Designing a minibinder against an EthD domain-containing protein from Actinomycetes

Target sequence: MYRMTVIYDHPDDPEAFLRHYREVHAVLTSKMPKLRSYQWGVCEMPDGSTPPHFVVATLDWASKDDALAAMQSPEGQAGAADLGGFTEPDKVRLVFSELTDAV

Starting binder sequence: SESLEETKERIQRELKEKFKNASLEEKERVVREKMEEVNRNQSDAAAAFMLFFVILYVVLEEAPDGESVDLFQVAQKAAKEAYRRRNQ

Co-folded model of the target and the binder:
């Protein structure tokens, strides 16, 4: 499994961010080819303090090649373009990892 | 003027060409220059995001395995720094 992790910094308007993400962005992103899983959540600190990041999303494909093809696809490009509708380039961080099962 | 699709294709072509026989340092410089070009020329955040992703997936696809992580980090840092300067 190959994972793209998207880390979003705190936006100026959290309610607007979440409304757009839930109603538009997640729908577009879910259409990417060969996507095995897509989960996202609002970050929390266990003690209730403000976390350093606002939202984390994880997207999994069977392989790196599948992830790269998805990013090049019309659906992947639509998802990338939609980021401009609720965030800014300096507020998004991408991390890529090959997943290894612990057991 | 150049359409977004033409810009995407040009950036892909230029990166692939410049990655031939280049040192890691030269590849890092080219990636940074392309990220700065996107920030300078694209006022629309949606277009900027699309072109950043084009640069990132070309780096991941075309760079030798030992270089792709470093080049990817250079690209993300350059995009963040260029965007901050533009908005100051």
């Amino acid at each position: 499994m190959y994972r793209m992790t998207v880390i979003y910094d705190h936006p100026d308007d959290p309610e607007a961010f979440l409304r757009h993400y839930r109603e538009v962005h997640a729908v577009l992103t879910s259409k990417m080819p060969k996507l095995r899983s897509y989960q996202w959540g609002v970050c929390e600190m266990p003690d209730g303090s403000t976390p350093p990041h606002f939202v984390v999303a994880t997207l999994d494909w069977a392989s790196k090649d599948d992830a790269l093809a998805a990013m090049q696809s019309p659906e992947g490009q639509a998802g990338a373009a939609d980021l401009g509708g609720f965030t800014e380039p300096d507020k998004v961080r991408l991390v890529f990892s090959e997943l290894t099962d612990a057991v | 003027s150049e359409s977004l699709e033409e810009t995407k294709e040009r950036i892909q072509r230029e990166l692939k060409e410049k990655f031939k026989n280049a040192s890691l340092e030269e590849k890092e410089r080219v990636v940074r220059e392309k990220m700065e070009e996107v920030n300078r020329n694209q006022s629309d955040a949606a277009a900027a995001f699309m072109l950043f992703f084009v640069i990132l997936y070309v780096v991941l696809e075309e760079a030798p395995d030992g270089e792709s992580v470093d080049l990817f980090q250079v690209a993300q840092k350059a995009a963040k720094e260029a965007y901050r300067r533009r908005n100051q």

All structures and changes in binding described here were computational predictions, and none was checked by experiment.

Step 1. The first edits were F53L+Y83I. The binder's Phe53, on helix 3, had rested against the target's Ala80, Leu83 and Leu94, and its Tyr83, on helix 4, against the target's Glu88, Pro89 and Asp90. The modelled interaction got much weaker, and the starting design remained the parent sequence. The variant could not be placed reliably on the target. Losing two broad aromatic rings probably spoiled the fit, though their shares could not be separated.

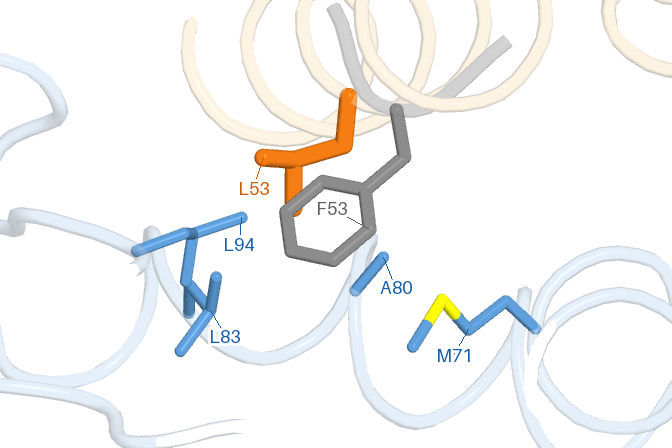
The binder's F53L edit, old side chain in gray and new in orange, with target residues Met71, Ala80, Leu83 and Leu94 in blue. These views use one predicted model apiece and draw its polar contacts as dashes; only those that persist from model to model count as bonds in the text.

Step 2. F53L+Q76D paired the same leucine with an edit on helix 4, where the binder's Gln76 had hydrogen-bonded to the backbone of the target's Leu94. This pair scored far below the parent sequence and was dropped. Again, no dependable binding arrangement emerged. The shared leucine was a suspect, but aspartate also lacks glutamine's reach and its hydrogen-bond donor.

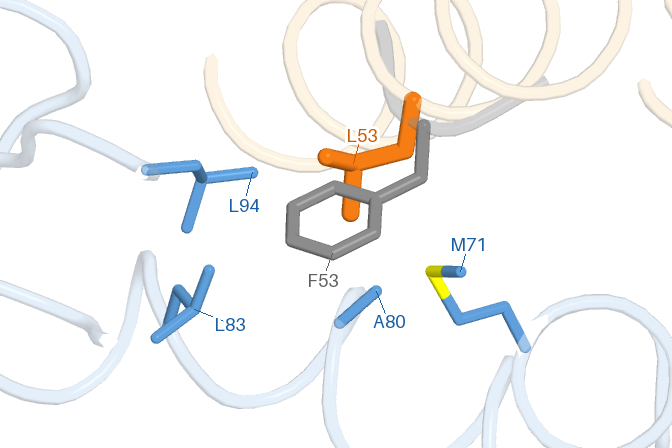
F53L with the target's Met71, Ala80, Leu83 and Leu94.

Step 3. S68Q lengthened a helix 4 residue that had no lasting contact with the target. Predicted binding was essentially unchanged, and the edit was not kept. The glutamine hydrogen-bonded to the target's Lys64, and the binder's Lys8 to the target's Gln77. Such bonds may have added little because water satisfies exposed polar groups about as well.

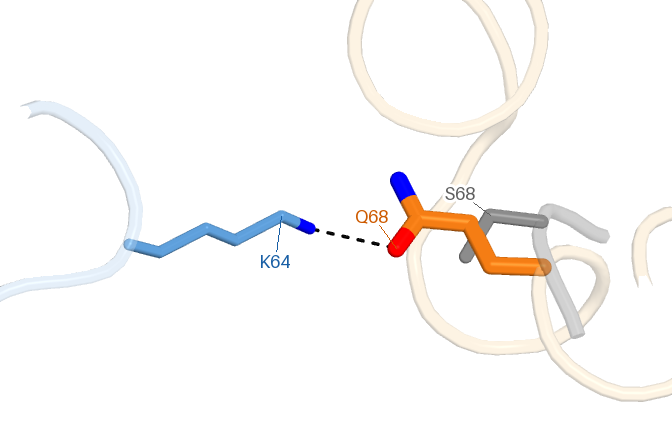
S68Q beside the target's Lys64.

Step 4. L60A+E61D shortened two neighbours on helix 3. The binder's Leu60 had lain against the target's Leu68 and Phe96, while its Glu61 only grazed that leucine. The variant ranked far lower and was discarded. Its position on the target was uncertain. Stripping Leu60 from a hydrophobic patch seemed the likelier cause, although neither edit was tested alone.

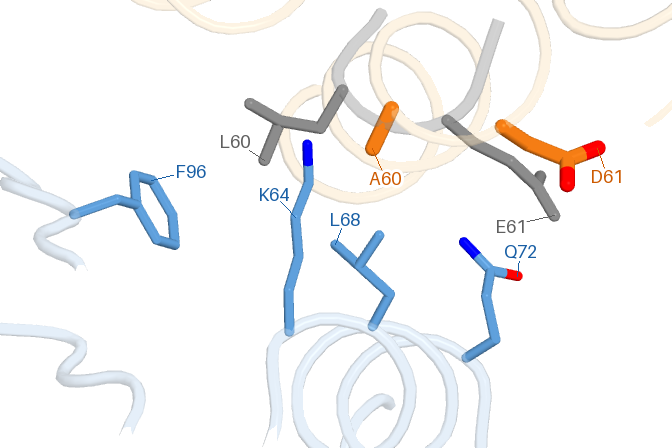
L60A+E61D with the target's Lys64, Leu68, Gln72 and Phe96.

Step 5. F53E put an acid in place of the binder ring that met the target's Ala80, Leu83 and Leu94. It was predicted to weaken binding, so the parent sequence stayed. No trustworthy complex was obtained. Those nonpolar residues offer a charge no partner, and both glutamate and the leucine tried earlier lack the flat ring that apparently suited this site.

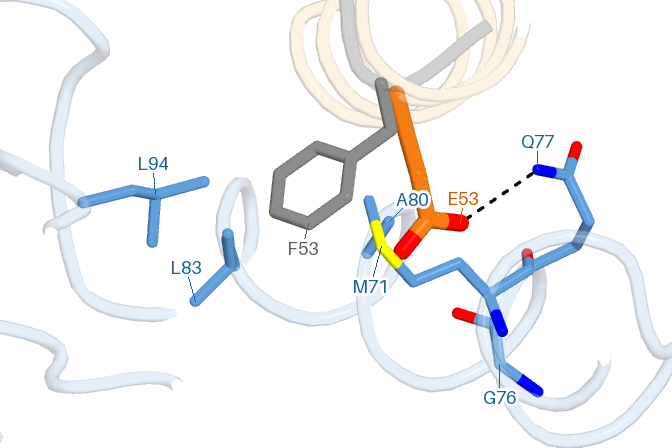
F53E with target residues including Met71, Ala80, Leu83 and Leu94.

Step 6. A46I enlarged a helix 3 alanine that sat against the target's Ala81. The result was expected to be a much weaker binder and was set aside. The model settled on no clear placement. Alanine against alanine suggested closely approaching helices, with too little room for a branched side chain.

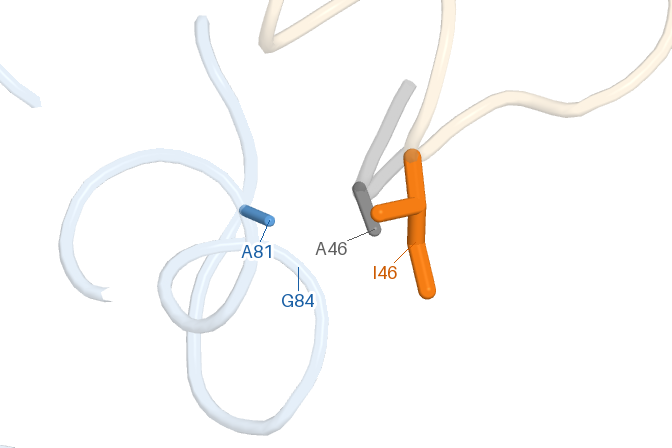
A46I near the target's Ala81 and Gly84.

Step 7. F49E replaced a helix 3 ring nestled among the target's Leu83, Gly84, Thr87, Glu88, Pro89 and Val92. It scored far below the parent sequence and went no further. With no reliable geometry to inspect, the likely explanation was that the edit removed extensive packing and brought a negative charge near the target's Glu88.

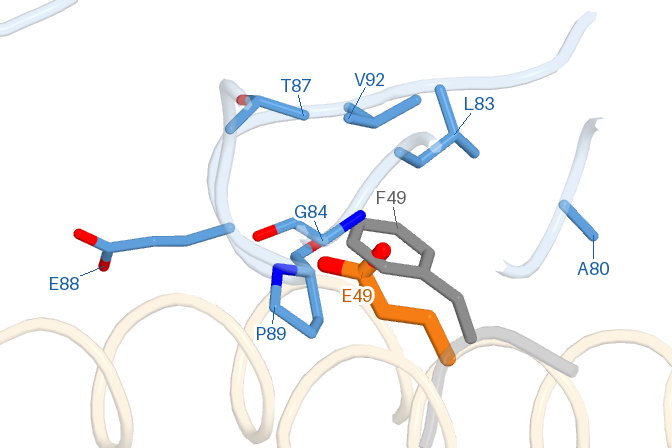
F49E laid onto the earlier design's pose, with target residues including Leu83, Gly84, Glu88, Pro89 and Val92.

Step 8. A46M+Y83Q revisited the binder alanine facing the target's Ala81 and the binder tyrosine covering the target's loop from Glu88 to Asp90. The modelled interaction weakened sharply, and neither edit was retained. How this variant would sit was unresolved. Crowding at position 46, loss of the ring at position 83, or both would fit the earlier steps.

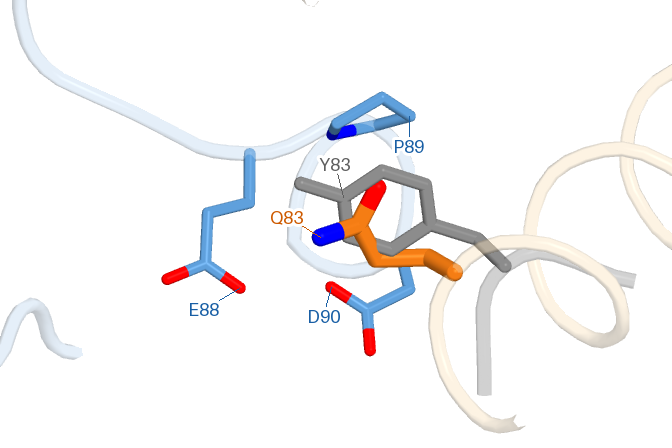
Y83Q with the target's Glu88, Pro89 and Asp90.

Step 9. A45K+Y83W changed a helix 3 alanine that just brushed the target's Gly84, along with that same tyrosine. The pair ranked higher and became the parent sequence. The binder's Lys45 lay along the target's Gly84 and Glu88, hydrogen-bonded to the backbone of Gly84 and Thr87, and formed a salt bridge with Glu88. Its Trp83 covered the target's Pro89 and Asp90 and hydrogen-bonded to Glu88. A positive charge and a broad ring both plausibly suited this acidic, proline-containing loop, but neither could be credited alone.

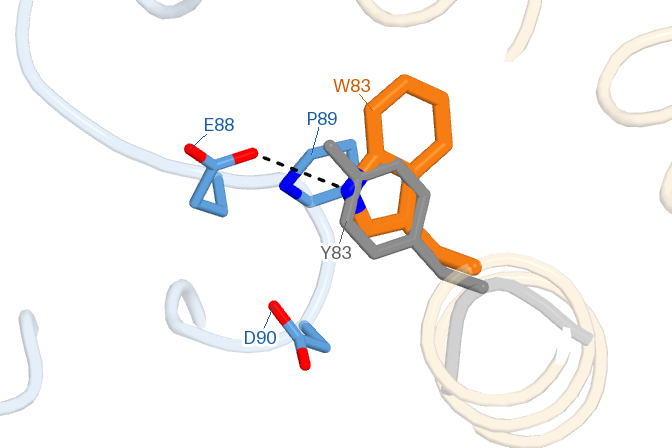
Y83W against the target's Glu88, Pro89 and Asp90.

Step 10. D65K reversed the charge of a helix 4 residue that had formed a salt bridge with the target's Lys64. Predicted binding weakened, and the aspartate stayed. The new lysine found no stable partner, probably because attraction had turned into repulsion. Farther off, the binder's Lys45 stopped packing against the target's Glu88, and its Phe49 against Val92.

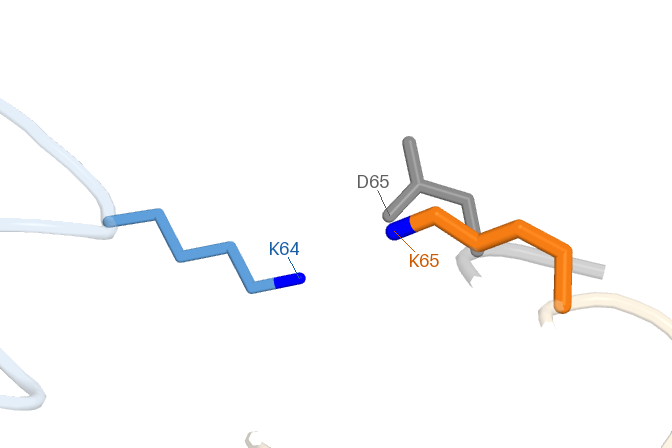
D65K and the target's Lys64.

Step 11. K8E+M50D introduced two acids. The binder's Lys8, on helix 1, had only skimmed the target's Gln72 and Gln77, whereas its Met50, on helix 3, had leaned on the target's Gln77 and Ala81. This variant ranked far lower and was abandoned. Both new side chains made only glancing contact with the target's Gln77. The lost methionine packing was the more obvious cost, though the charge reversal could have contributed.

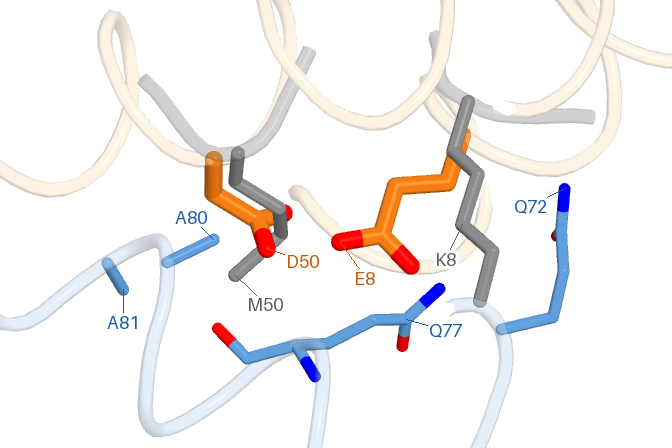
K8E+M50D with the target's Gln72, Gln77, Ala80 and Ala81.

Step 12. A48I enlarged a helix 3 residue with no regular target contact. The modelled interaction got stronger, and the edit joined the parent sequence. The isoleucine itself made no consistent contact here, although later models placed it against the target's Pro89. The binder's Lys45 gained packing with Pro89 and its Lys8 with the target's Gln77, while its Trp83 lost the hydrogen bond to Glu88. These shifts did not clearly explain the gain.

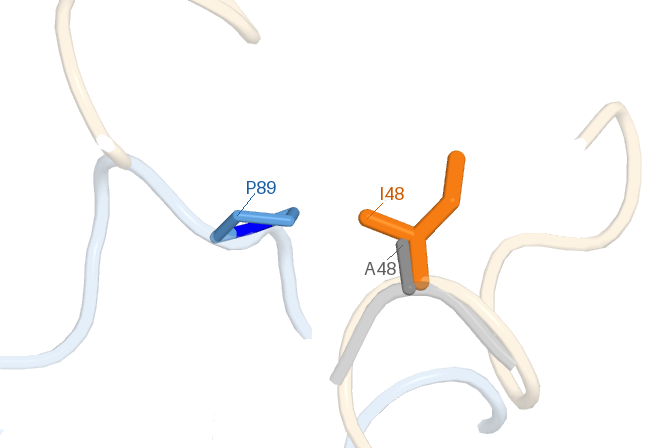
A48I near the target's Pro89.

Step 13. Q76N+A79L altered helix 4, where the binder's Gln76 had touched the target's Leu94 and bonded to its backbone, and the binder's Ala79 had no persistent partner. The edits were predicted to strengthen binding and were carried forward together. Asn76 kept the backbone bond and lay against the target's Arg93, while Leu79 reached the target's Pro89. The binder's Phe52 traded the target's Pro89 for Leu94, and its Phe53 traded Leu83 for Met4 and Met71. A shorter amide and added nonpolar bulk may jointly have improved the seating.

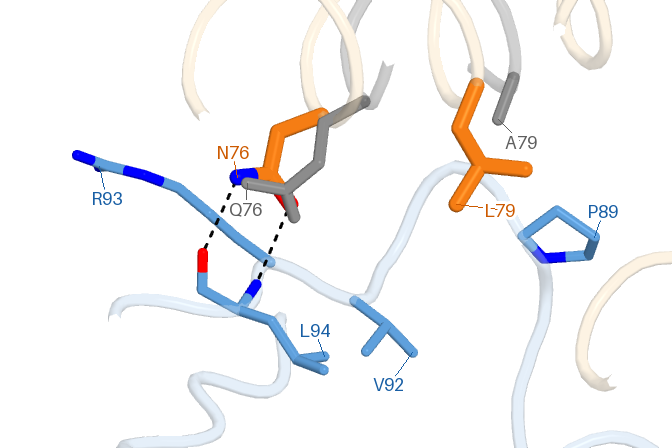
Q76N+A79L with the target's Pro89, Val92, Arg93 and Leu94.

Step 14. E61K reversed a charge on helix 3 that had scarcely reached the target's Leu68. It scored below the parent sequence and was left out. The lysine did pack against Leu68, but the binder's Phe53 returned to the target's Leu83 at the expense of Met4 and Met71, and its Leu56 lost the target's Phe96. That rearrangement, or extra positive charge toward the target's Lys64, may have outweighed the new contact.

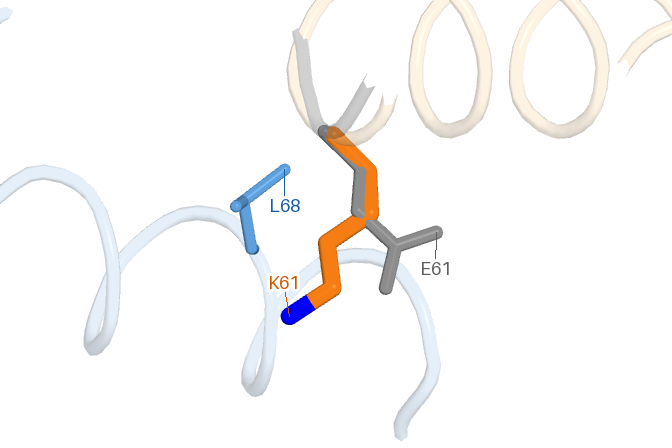
E61K beside the target's Leu68.

Step 15. I48L+W83Y changed two binder residues that by then both rested on the target's Pro89, with Trp83 also touching Asp90. A much weaker binder was expected from this pair, and it was not adopted. Both replacements kept those contacts, and the tyrosine even hydrogen-bonded to the target's Glu88. However, the binder's Lys45 lost its bond to the target's Thr87 backbone, and its Phe53 and Tyr57 lost the target's Met71. Exact shape around the loop may have mattered, but the contacts hardly accounted for so large a drop.

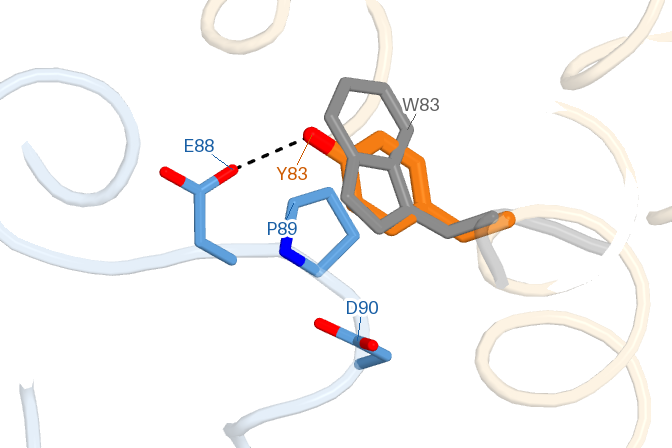
W83Y with the target's Glu88, Pro89 and Asp90.

Step 16. F72I exchanged a helix 4 ring that lay against the target's Phe96 for a smaller, branched side chain. The variant ranked higher and became the parent sequence. Ile72 still met Phe96. The binder's Phe53 moved from the target's Met71 to Leu83, its Phe52 lost packing with Leu94, and its Tyr57 lost a hydrogen bond to the target's Gln72. A more compact residue may have fitted better, though the contacts gave no clear reason.

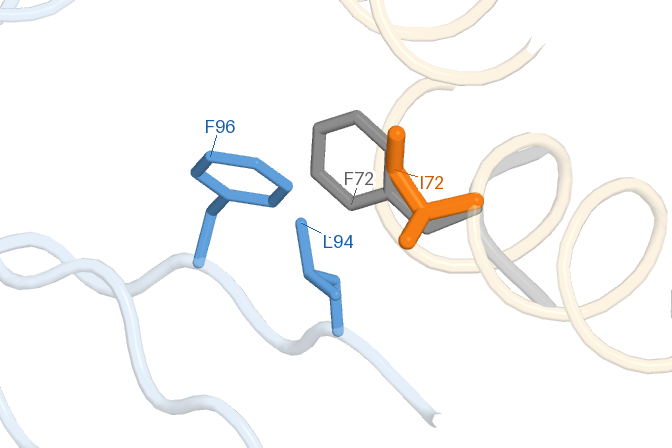
F72I with the target's Leu94 and Phe96.

Step 17. Q12H+F52L edited the binder's Gln12, on helix 1, and Phe52, on helix 3, which only grazed the target's Gln72 and Leu94, respectively. The variant scored about level with the parent sequence, which was retained. The replacements made equally faint contacts, and gains and losses elsewhere were mixed. Both positions appeared to contribute little at this stage.

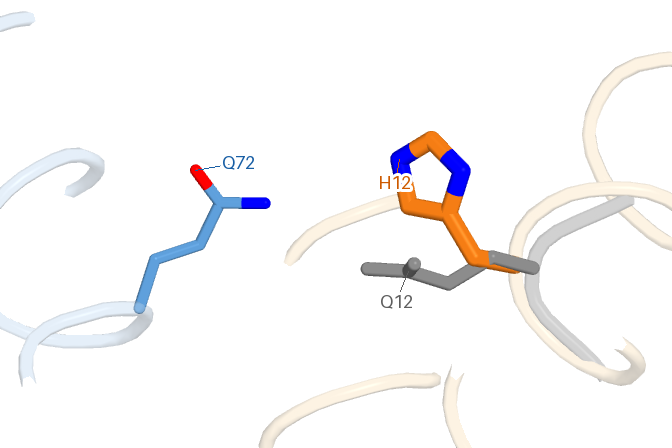
Q12H near the target's Gln72.

Step 18. V30A+Q73E changed residues on helices 2 and 4, neither in sustained contact with the target. Predicted binding held steady, and the pair was not taken up. The binder's Ala30 stayed clear of the target, while its Glu73 formed a salt bridge with the target's Arg93. That bridge may have been too exposed to help, or the valine edit may have offset it.

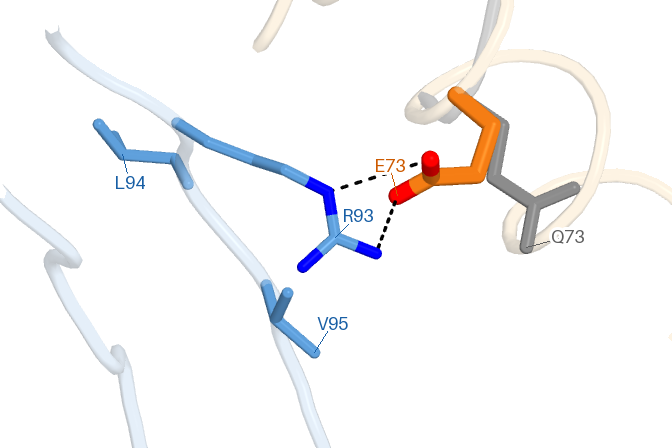
Q73E with the target's Arg93, Leu94 and Val95.

Step 19. Y57V+K80A trimmed the binder's Tyr57, on helix 3 against the target's Leu68, Met71 and Gln72, and its Lys80, on helix 4 against the target's Asp90. The ranking was about the same, so the parent sequence stood. Val57 kept the target's Met71 and Gln72, and the new alanine still touched Asp90. Small adjustments by other binder residues may have compensated for the lost bulk.

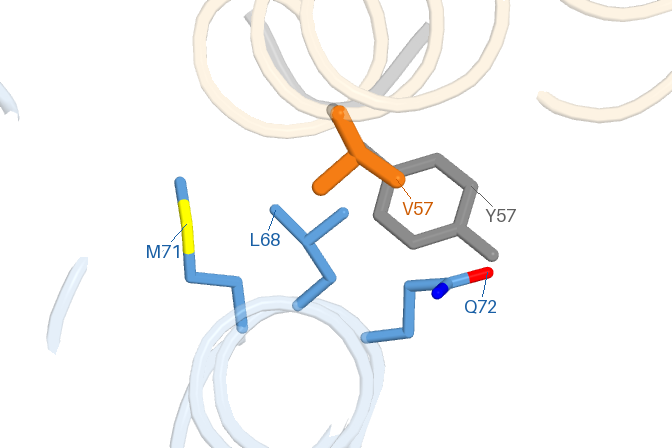
Y57V with the target's Leu68, Met71 and Gln72.

The best design overall came from step 16 and carried A45K+A48I+F72I+Q76N+A79L+Y83W. It ranked far higher than the starting design, and its interface was predicted with confidence.

Final binder sequence: SESLEETKERIQRELKEKFKNASLEEKERVVREKMEEVNRNQSDKAAIFMLFFVILYVVLEEAPDGESVDLIQVANKALKEAWRRRNQ

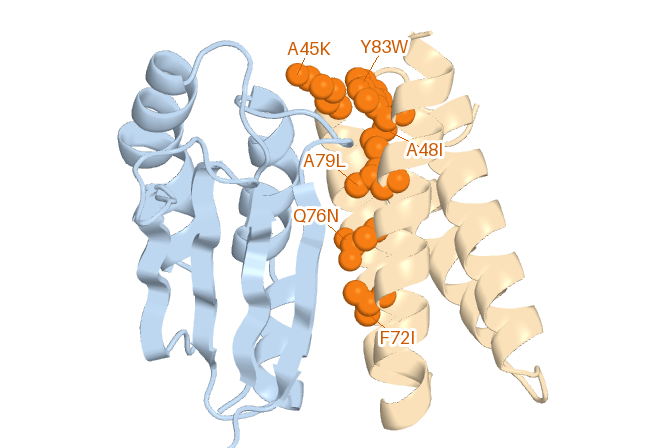
The final complex, with the target in pale blue, the binder in pale orange and side chains that differ from the start as orange spheres.

The predictions favored a nonpolar face on binder helix 3. Phe49 filled the site between the target's Leu83 and Val92, Phe53 covered its Met4, Ala80, Leu83 and Leu94, and Ala46 stayed small opposite its Ala81. With less direct evidence, they favored Met50 against the target's Gln77 and Ala81, and Leu60 against its Leu68 and Phe96. Beside that phenylalanine, binder position 72 did better with isoleucine than with a ring.

Around the target's loop from Thr87 to Asp90, the favored combination was the binder's Lys45 pairing with Glu88, its Ile48, Leu79 and Trp83 gathered on Pro89, and its Arg84 pairing with Asp90. An amide at binder position 76 held the target's Leu94 backbone, and an acid at position 65 complemented the target's Lys64. Several of these residues arrived in pairs, and Arg84 was never varied, so their individual worth remained uncertain.

The predictions argued against acids on the binder's nonpolar face, extra bulk at position 46, and lysine at positions 61 or 65. Binder positions 12, 52, 57 and 80 looked more tolerant in the pairs tried, and new polar contacts from positions 68 and 73 brought no evident gain in predicted binding.